# Side-chain swaps in a minibinder against an ABC transporter ATPase

The target was the ATPase component of an ABC-type transport system involved in lipoprotein release.

Target sequence: MADVEIQLKGVRKVYGKGEAAFEALKGIDLEVQKGEYIAITGRSGSGKSTLMHVIGCLDSLTDGKYYLEGQDVSKLSDDDLARIRNRKIGFVFQAFNLLPHLNLLEQVMVPMYYAGITGNKAKNKAMEALDRVGLSSKWHRHATQISGGEMQRVAIARAIVMDPGLLLADEPTGNLDTATSDQVMDIFQELNKSGSTVVLVTHEIDVASRAKRIVHLKDGLIEYEESKA

Starting binder sequence: QEEEDEDLEGEEGREAAMELLKGQMELLIDEAERLEFDKAQKEIYKDTLRMLKMYSDIKKWPEVKERRERVIEYLSQ

All structures and binding changes were predicted by computer, not measured at the bench.

## Asp47→Asn

Swapping Asp47→Asn in binder helix 3 gave a mutant that ranked far worse than the starting design, the initial reference. The aspartate had rested against target Phe93. The mutant could not be placed reliably, and that contact alone did not explain why removing the charge cost so much.

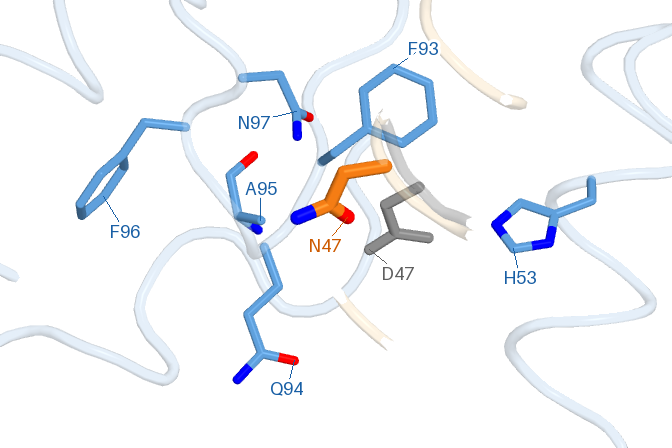
Asp47→Asn overlaid on the reference pose, with the old side chain gray, the new one orange, and target residues, including Phe93 and Asn97, blue. In every panel, a dashed line is a polar contact in that particular model; the text follows the consensus of the predictions, so the two can differ.

## Leu20→Tyr

Leu20→Tyr, in helix 2, was predicted to weaken binding. Leucine had touched target Leu102, whereas the mutant had no dependable binding position. The larger ring may have fitted poorly in this arrangement.

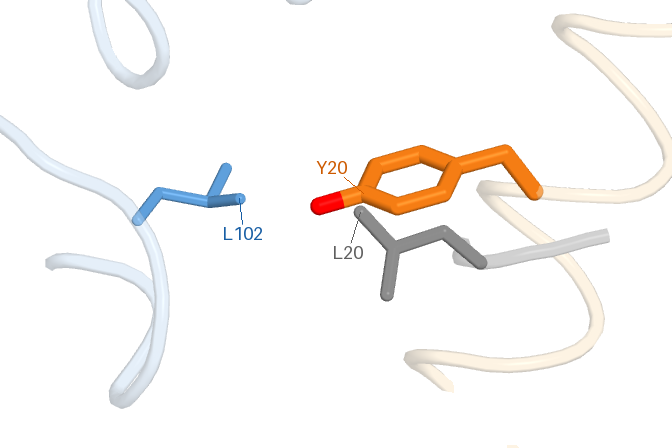
Leu20→Tyr beside target Leu102.

## Ile44→Phe and Met51→Val

The helix 3 pair Ile44→Phe and Met51→Val scored far below the reference. Ile44 had contacted target Ala95, and Met51 had reached target Phe93, Asn97 and Arg158. A short, branched valine may have lacked that reach, but the mutant's placement was uncertain and neither swap was isolated.

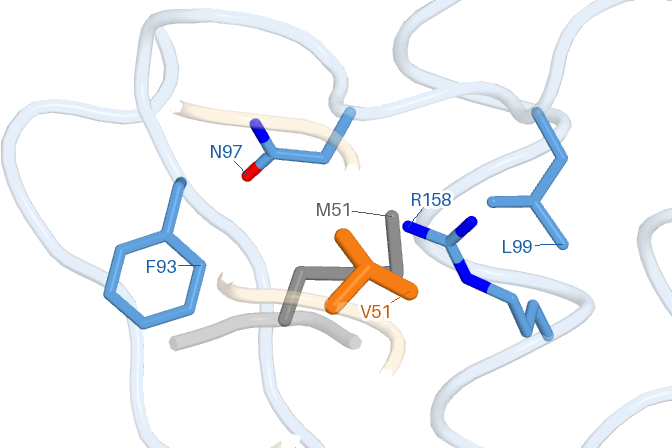
Met51→Val among target Phe93, Asn97, Leu99 and Arg158.

## Glu73→Asp

Glu73→Asp, in helix 4, was computed to be unfavorable. The glutamate had made no consistent target contact and the mutant complex was poorly defined, so the contacts offered no explanation.

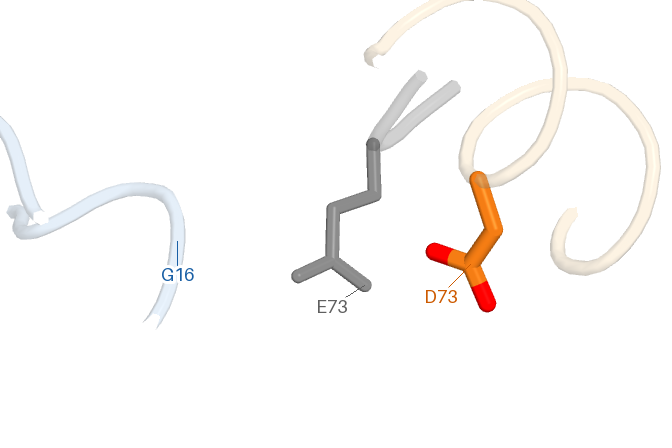
Glu73→Asp overlaid on the reference pose, with target Gly16.

## Glu6→Gln and Asp7→Leu

With Glu6→Gln in helix 1 and Asp7→Leu in the following loop, the mutant ranked about level with the reference and was not kept. Neither position engaged the target consistently before or after. Binder Asp5 came near the similarly charged target Glu106, with no evident net cost.

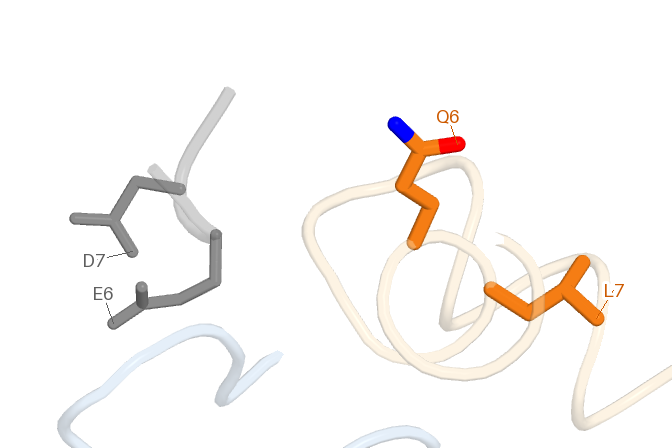
Glu6→Gln and Asp7→Leu, with the old binder overlaid on the new pose and no target residue close enough to draw.

## Glu9→Leu

The loop swap Glu9→Leu left predicted affinity essentially unchanged and was set aside. Glutamate had only grazed target Thr118, while leucine settled against target Met109. Binder Lys53 lost a backbone hydrogen bond to target Arg85, possibly offsetting the new nonpolar contact.

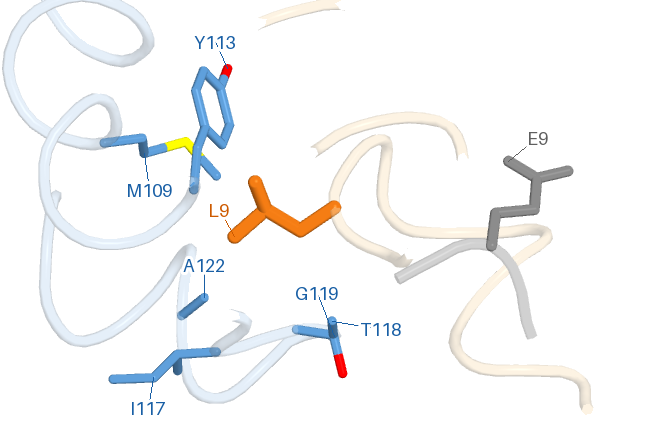
Glu9→Leu near target Met109, Tyr113 and Thr118, with the old binder overlaid on the new pose.

## Glu2→Arg and Arg50→Met

Glu2→Arg in helix 1 and Arg50→Met in helix 3 together scored on a par with the reference, which stayed in place. Position 2 had no stable target partner in either form. Met50 kept the arginine's contacts with target His53 and Phe93 and added Leu58 and Asp59. Meanwhile, binder Arg14 and Leu21 lost touch with target Gly116 and Val110, respectively, perhaps cancelling any gain.

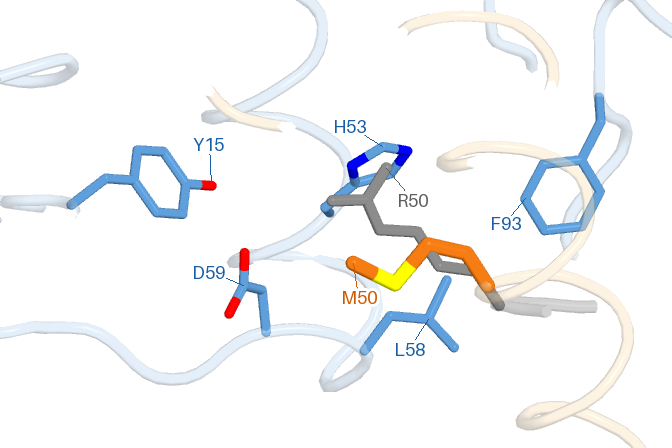
Arg50→Met among target His53, Leu58, Asp59 and Phe93.

## Thr48→Ala

Predicted affinity rose sharply with Thr48→Ala in helix 3, and this mutant became the reference. Threonine had hydrogen-bonded to target Asn97; alanine instead lay against target Leu99, and the binder shifted. Binder Leu21, Leu27 and Leu28 gained contacts with target Tyr113, His101 and Pro100, respectively, while binder Ile44, Asp47 and Arg50 left target Ala95, Phe93 and His53. A small, nonpolar, helix-favoring residue probably let helix 2 seat better, outweighing the lost hydrogen bond.

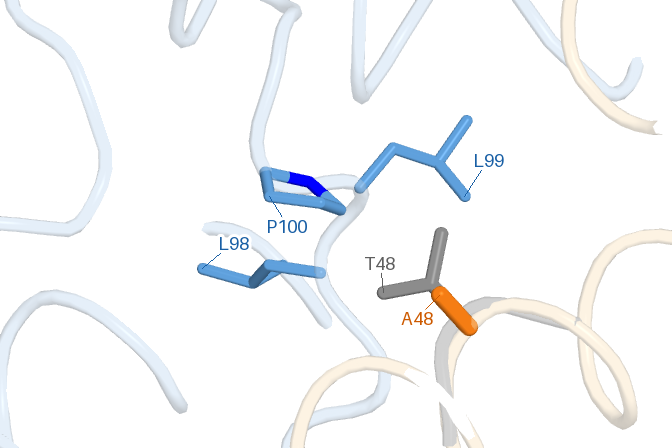
Thr48→Ala near target Leu98, Leu99 and Pro100, with the old binder overlaid on the new pose.

## Met51→Phe

Met51→Phe, one turn further along helix 3, ranked better and was carried forward with Ala48. Both side chains touched target Asn97 and Arg158, but phenylalanine exchanged a contact with target Leu99 for one with Phe93. Its rigid ring plausibly suited the neighboring aromatic and guanidinium groups. The gain came despite the loss of a hydrogen bond between binder Asp57 and target Tyr114.

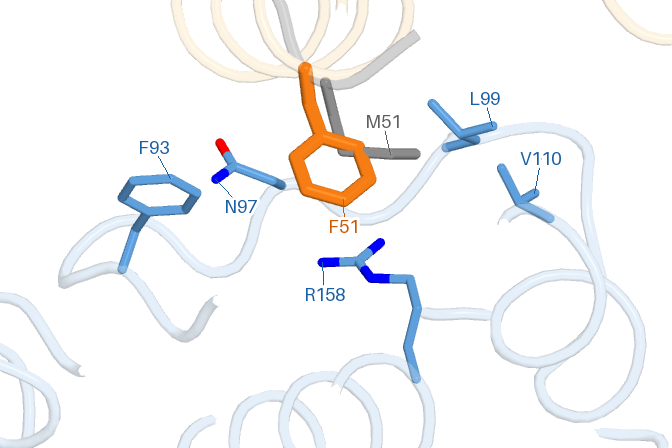
Met51→Phe among target Phe93, Asn97, Leu99 and Arg158.

## Leu27→Thr and Tyr55→Phe

Combining Leu27→Thr in helix 2 with Tyr55→Phe in the loop after helix 3 was predicted to weaken binding greatly. Thr27 lost the leucine's contact with target His101. Phe55 stayed on target Tyr114 but left Val110 and Pro111 for Asn86. Either loss of packing could have been responsible.

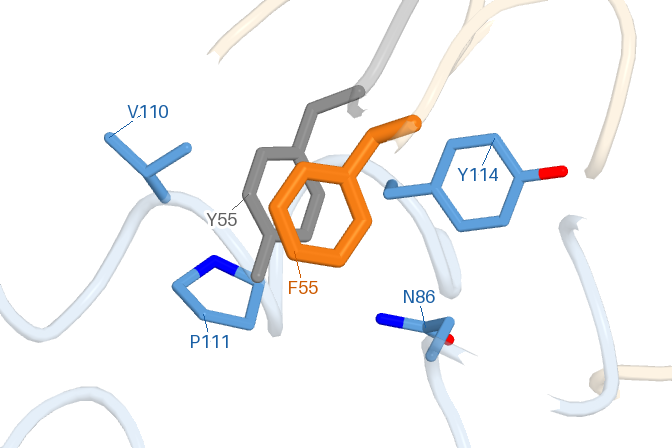
Tyr55→Phe with target Asn86, Val110, Pro111 and Tyr114.

## Asp47→Asn alongside Ala48 and Phe51

On the updated reference, Asp47→Asn was computed to be roughly neutral and was not adopted. Aspartate now only skimmed target Ala95 and Asn97, and asparagine leaned on Asn97. The earlier heavy penalty had disappeared, perhaps because the shifted binder depended less on this position.

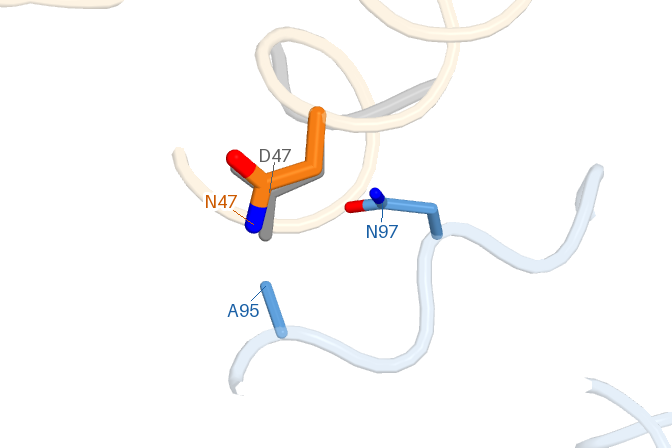
Asp47→Asn beside target Ala95 and Asn97.

## Leu21→Phe

Leu21→Phe, in helix 2, scored below the reference. Both residues contacted target Val110, Tyr113 and Tyr114, but the added bulk appeared to disturb other positions. Binder Phe51 lost target Phe93, and binder Arg14 left target Gly116 and approached Arg83, another positive charge.

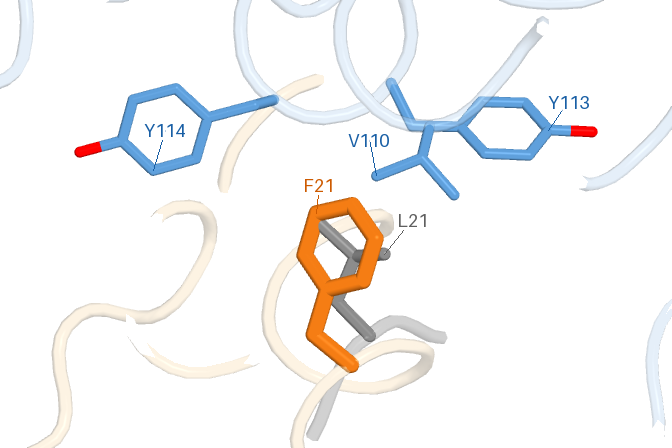
Leu21→Phe against target Val110, Tyr113 and Tyr114.

## Leu27→Tyr and Ala48→Thr

Predicted affinity fell steeply when Leu27→Tyr was paired with the reversal Ala48→Thr. The replaced residues had touched target His101 and Leu99, respectively, and no trustworthy arrangement emerged for the mutant. The earlier single swap at position 48 made threonine a likely contributor, while the tyrosine's effect remained unresolved.

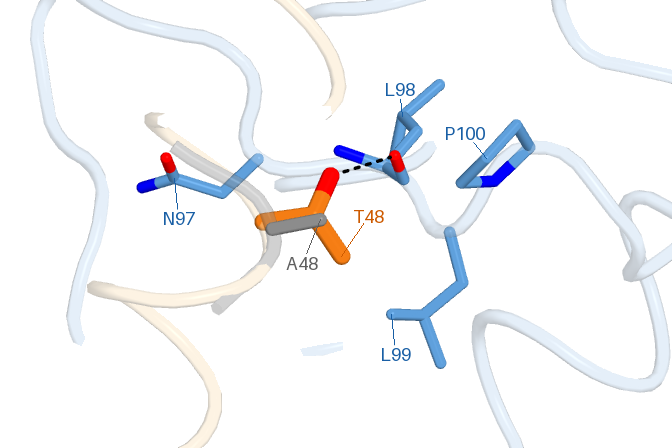
Ala48→Thr near target Asn97, Leu98, Leu99 and Pro100.

## Glu31→His

The helix 2 mutant Glu31→His ranked far worse than the reference. Glutamate had both lain against target His101 and hydrogen-bonded to it, whereas histidine found no lasting partner. Binder Arg14 also moved near target Arg83. The result suggested that the carboxylate's bond to His101 was an important anchor.

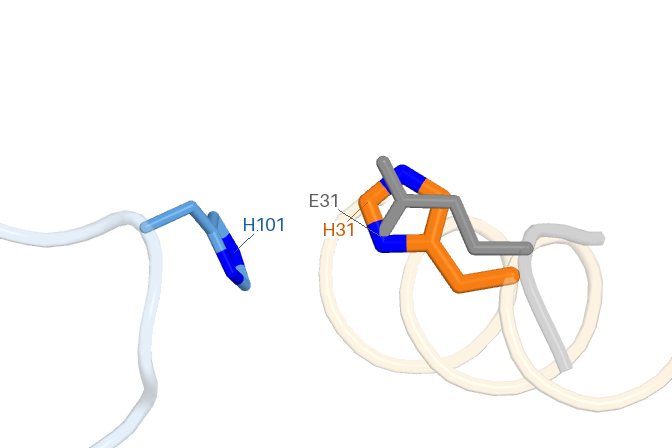
Glu31→His beside target His101.

## Leu27→Asp and Glu31→Gln

Leu27→Asp with Glu31→Gln was computed to be strongly unfavorable. Both positions retained only marginal contact with target His101, and the hydrogen bond from position 31 disappeared. New contacts to that histidine from binder Gln24 and Leu28 evidently did not compensate, although the cost could not be divided between the swaps.

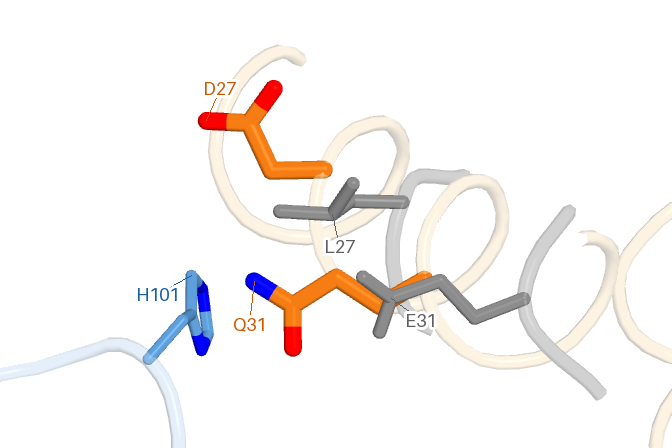
Leu27→Asp and Glu31→Gln around target His101.

## Arg14→Ala and Leu28→Pro

The mutant carrying Arg14→Ala and Leu28→Pro, both in helix 2, scored far below the reference. Arg14 had hydrogen-bonded to target Tyr114 and touched Gly116, and Leu28 had rested on target Pro100. The mutant's position was uncertain. Alanine could not have made the arginine's side-chain bonds, and proline may have distorted the helix, so either swap was a plausible cause.

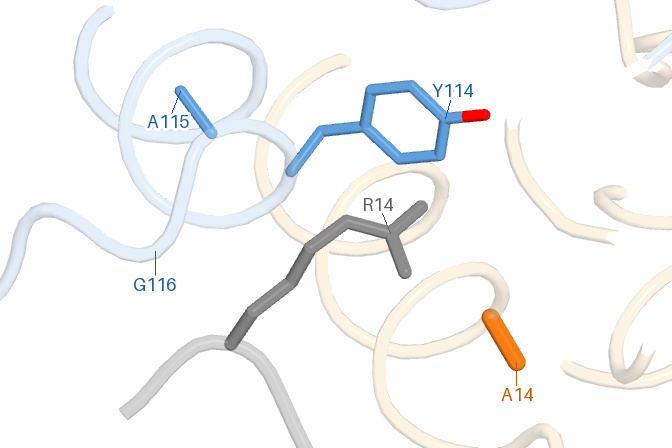
Arg14→Ala overlaid on the reference pose, with target Tyr114, Ala115 and Gly116.

## Ala17→Gly and Leu20→Tyr

Together, Ala17→Gly and Leu20→Tyr in helix 2 were predicted to strengthen binding, and both were kept. Ala17 had sat against target Tyr113, while Leu20 no longer had a regular partner. In the mutant, Gly17 only brushed target Tyr113 and Thr118, and Tyr20 took over the packing against Tyr113. Tyrosine alone had been unfavorable in the starting design, so its fit here may have depended on the shifted pose, on room left by glycine, or on both.

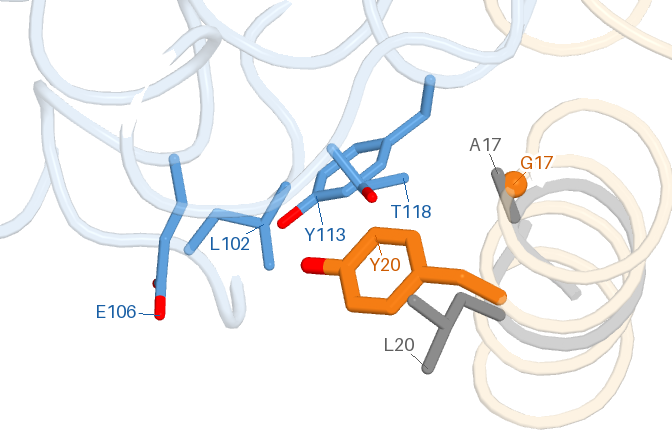
Ala17→Gly and Leu20→Tyr with target Leu102, Glu106, Tyr113 and Thr118.

## Ala17→Gly, Leu20→Tyr, Thr48→Ala and Met51→Phe combined

The best design carried these four swaps and ranked far better than the start, with a confidently predicted interface.

Final binder sequence: QEEEDEDLEGEEGREAGMEYLKGQMELLIDEAERLEFDKAQKEIYKDALRFLKMYSDIKKWPEVKERRERVIEYLSQ

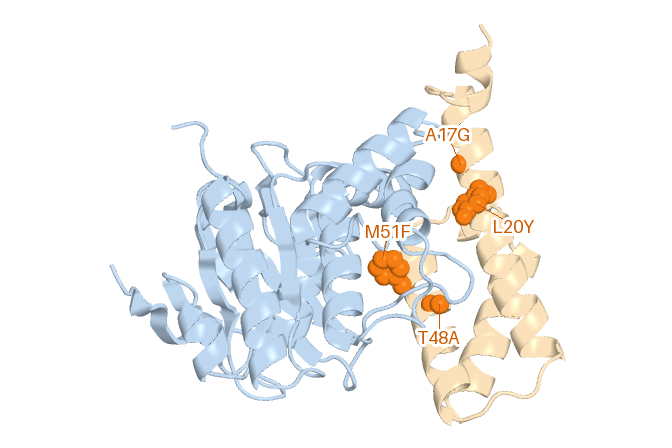
The final complex, with the target pale blue, the binder pale orange and side chains that differ from the start as orange spheres.

The predictions favored a largely nonpolar binder face with closely matched side-chain sizes. Single swaps supported a small alanine at 48 against target Leu99, phenylalanine at 51 beside target Phe93 and Arg158, and leucine over phenylalanine at 21 against target Tyr113 and Tyr114. They also supported glutamate at 31 as a hydrogen-bond partner for target His101.

Paired swaps gave less direct support to binder Leu27 and Leu28 over target His101 and Pro100, binder Tyr55 against target Val110 and Pro111, and binder Gly17 with Tyr20 at target Tyr113. The final model also held untested salt bridges from binder Glu9 and Lys59 to target Lys121 and Asp78, respectively.

The predictions disfavored threonine at 48, extra bulk at 21 and changes that loosened the hold on target His101, and probably also valine at 51 and proline within helix 2. Preferences at 20 and 47 depended on the rest of the binder, so a swap's ranking in one design did not reliably carry over to another.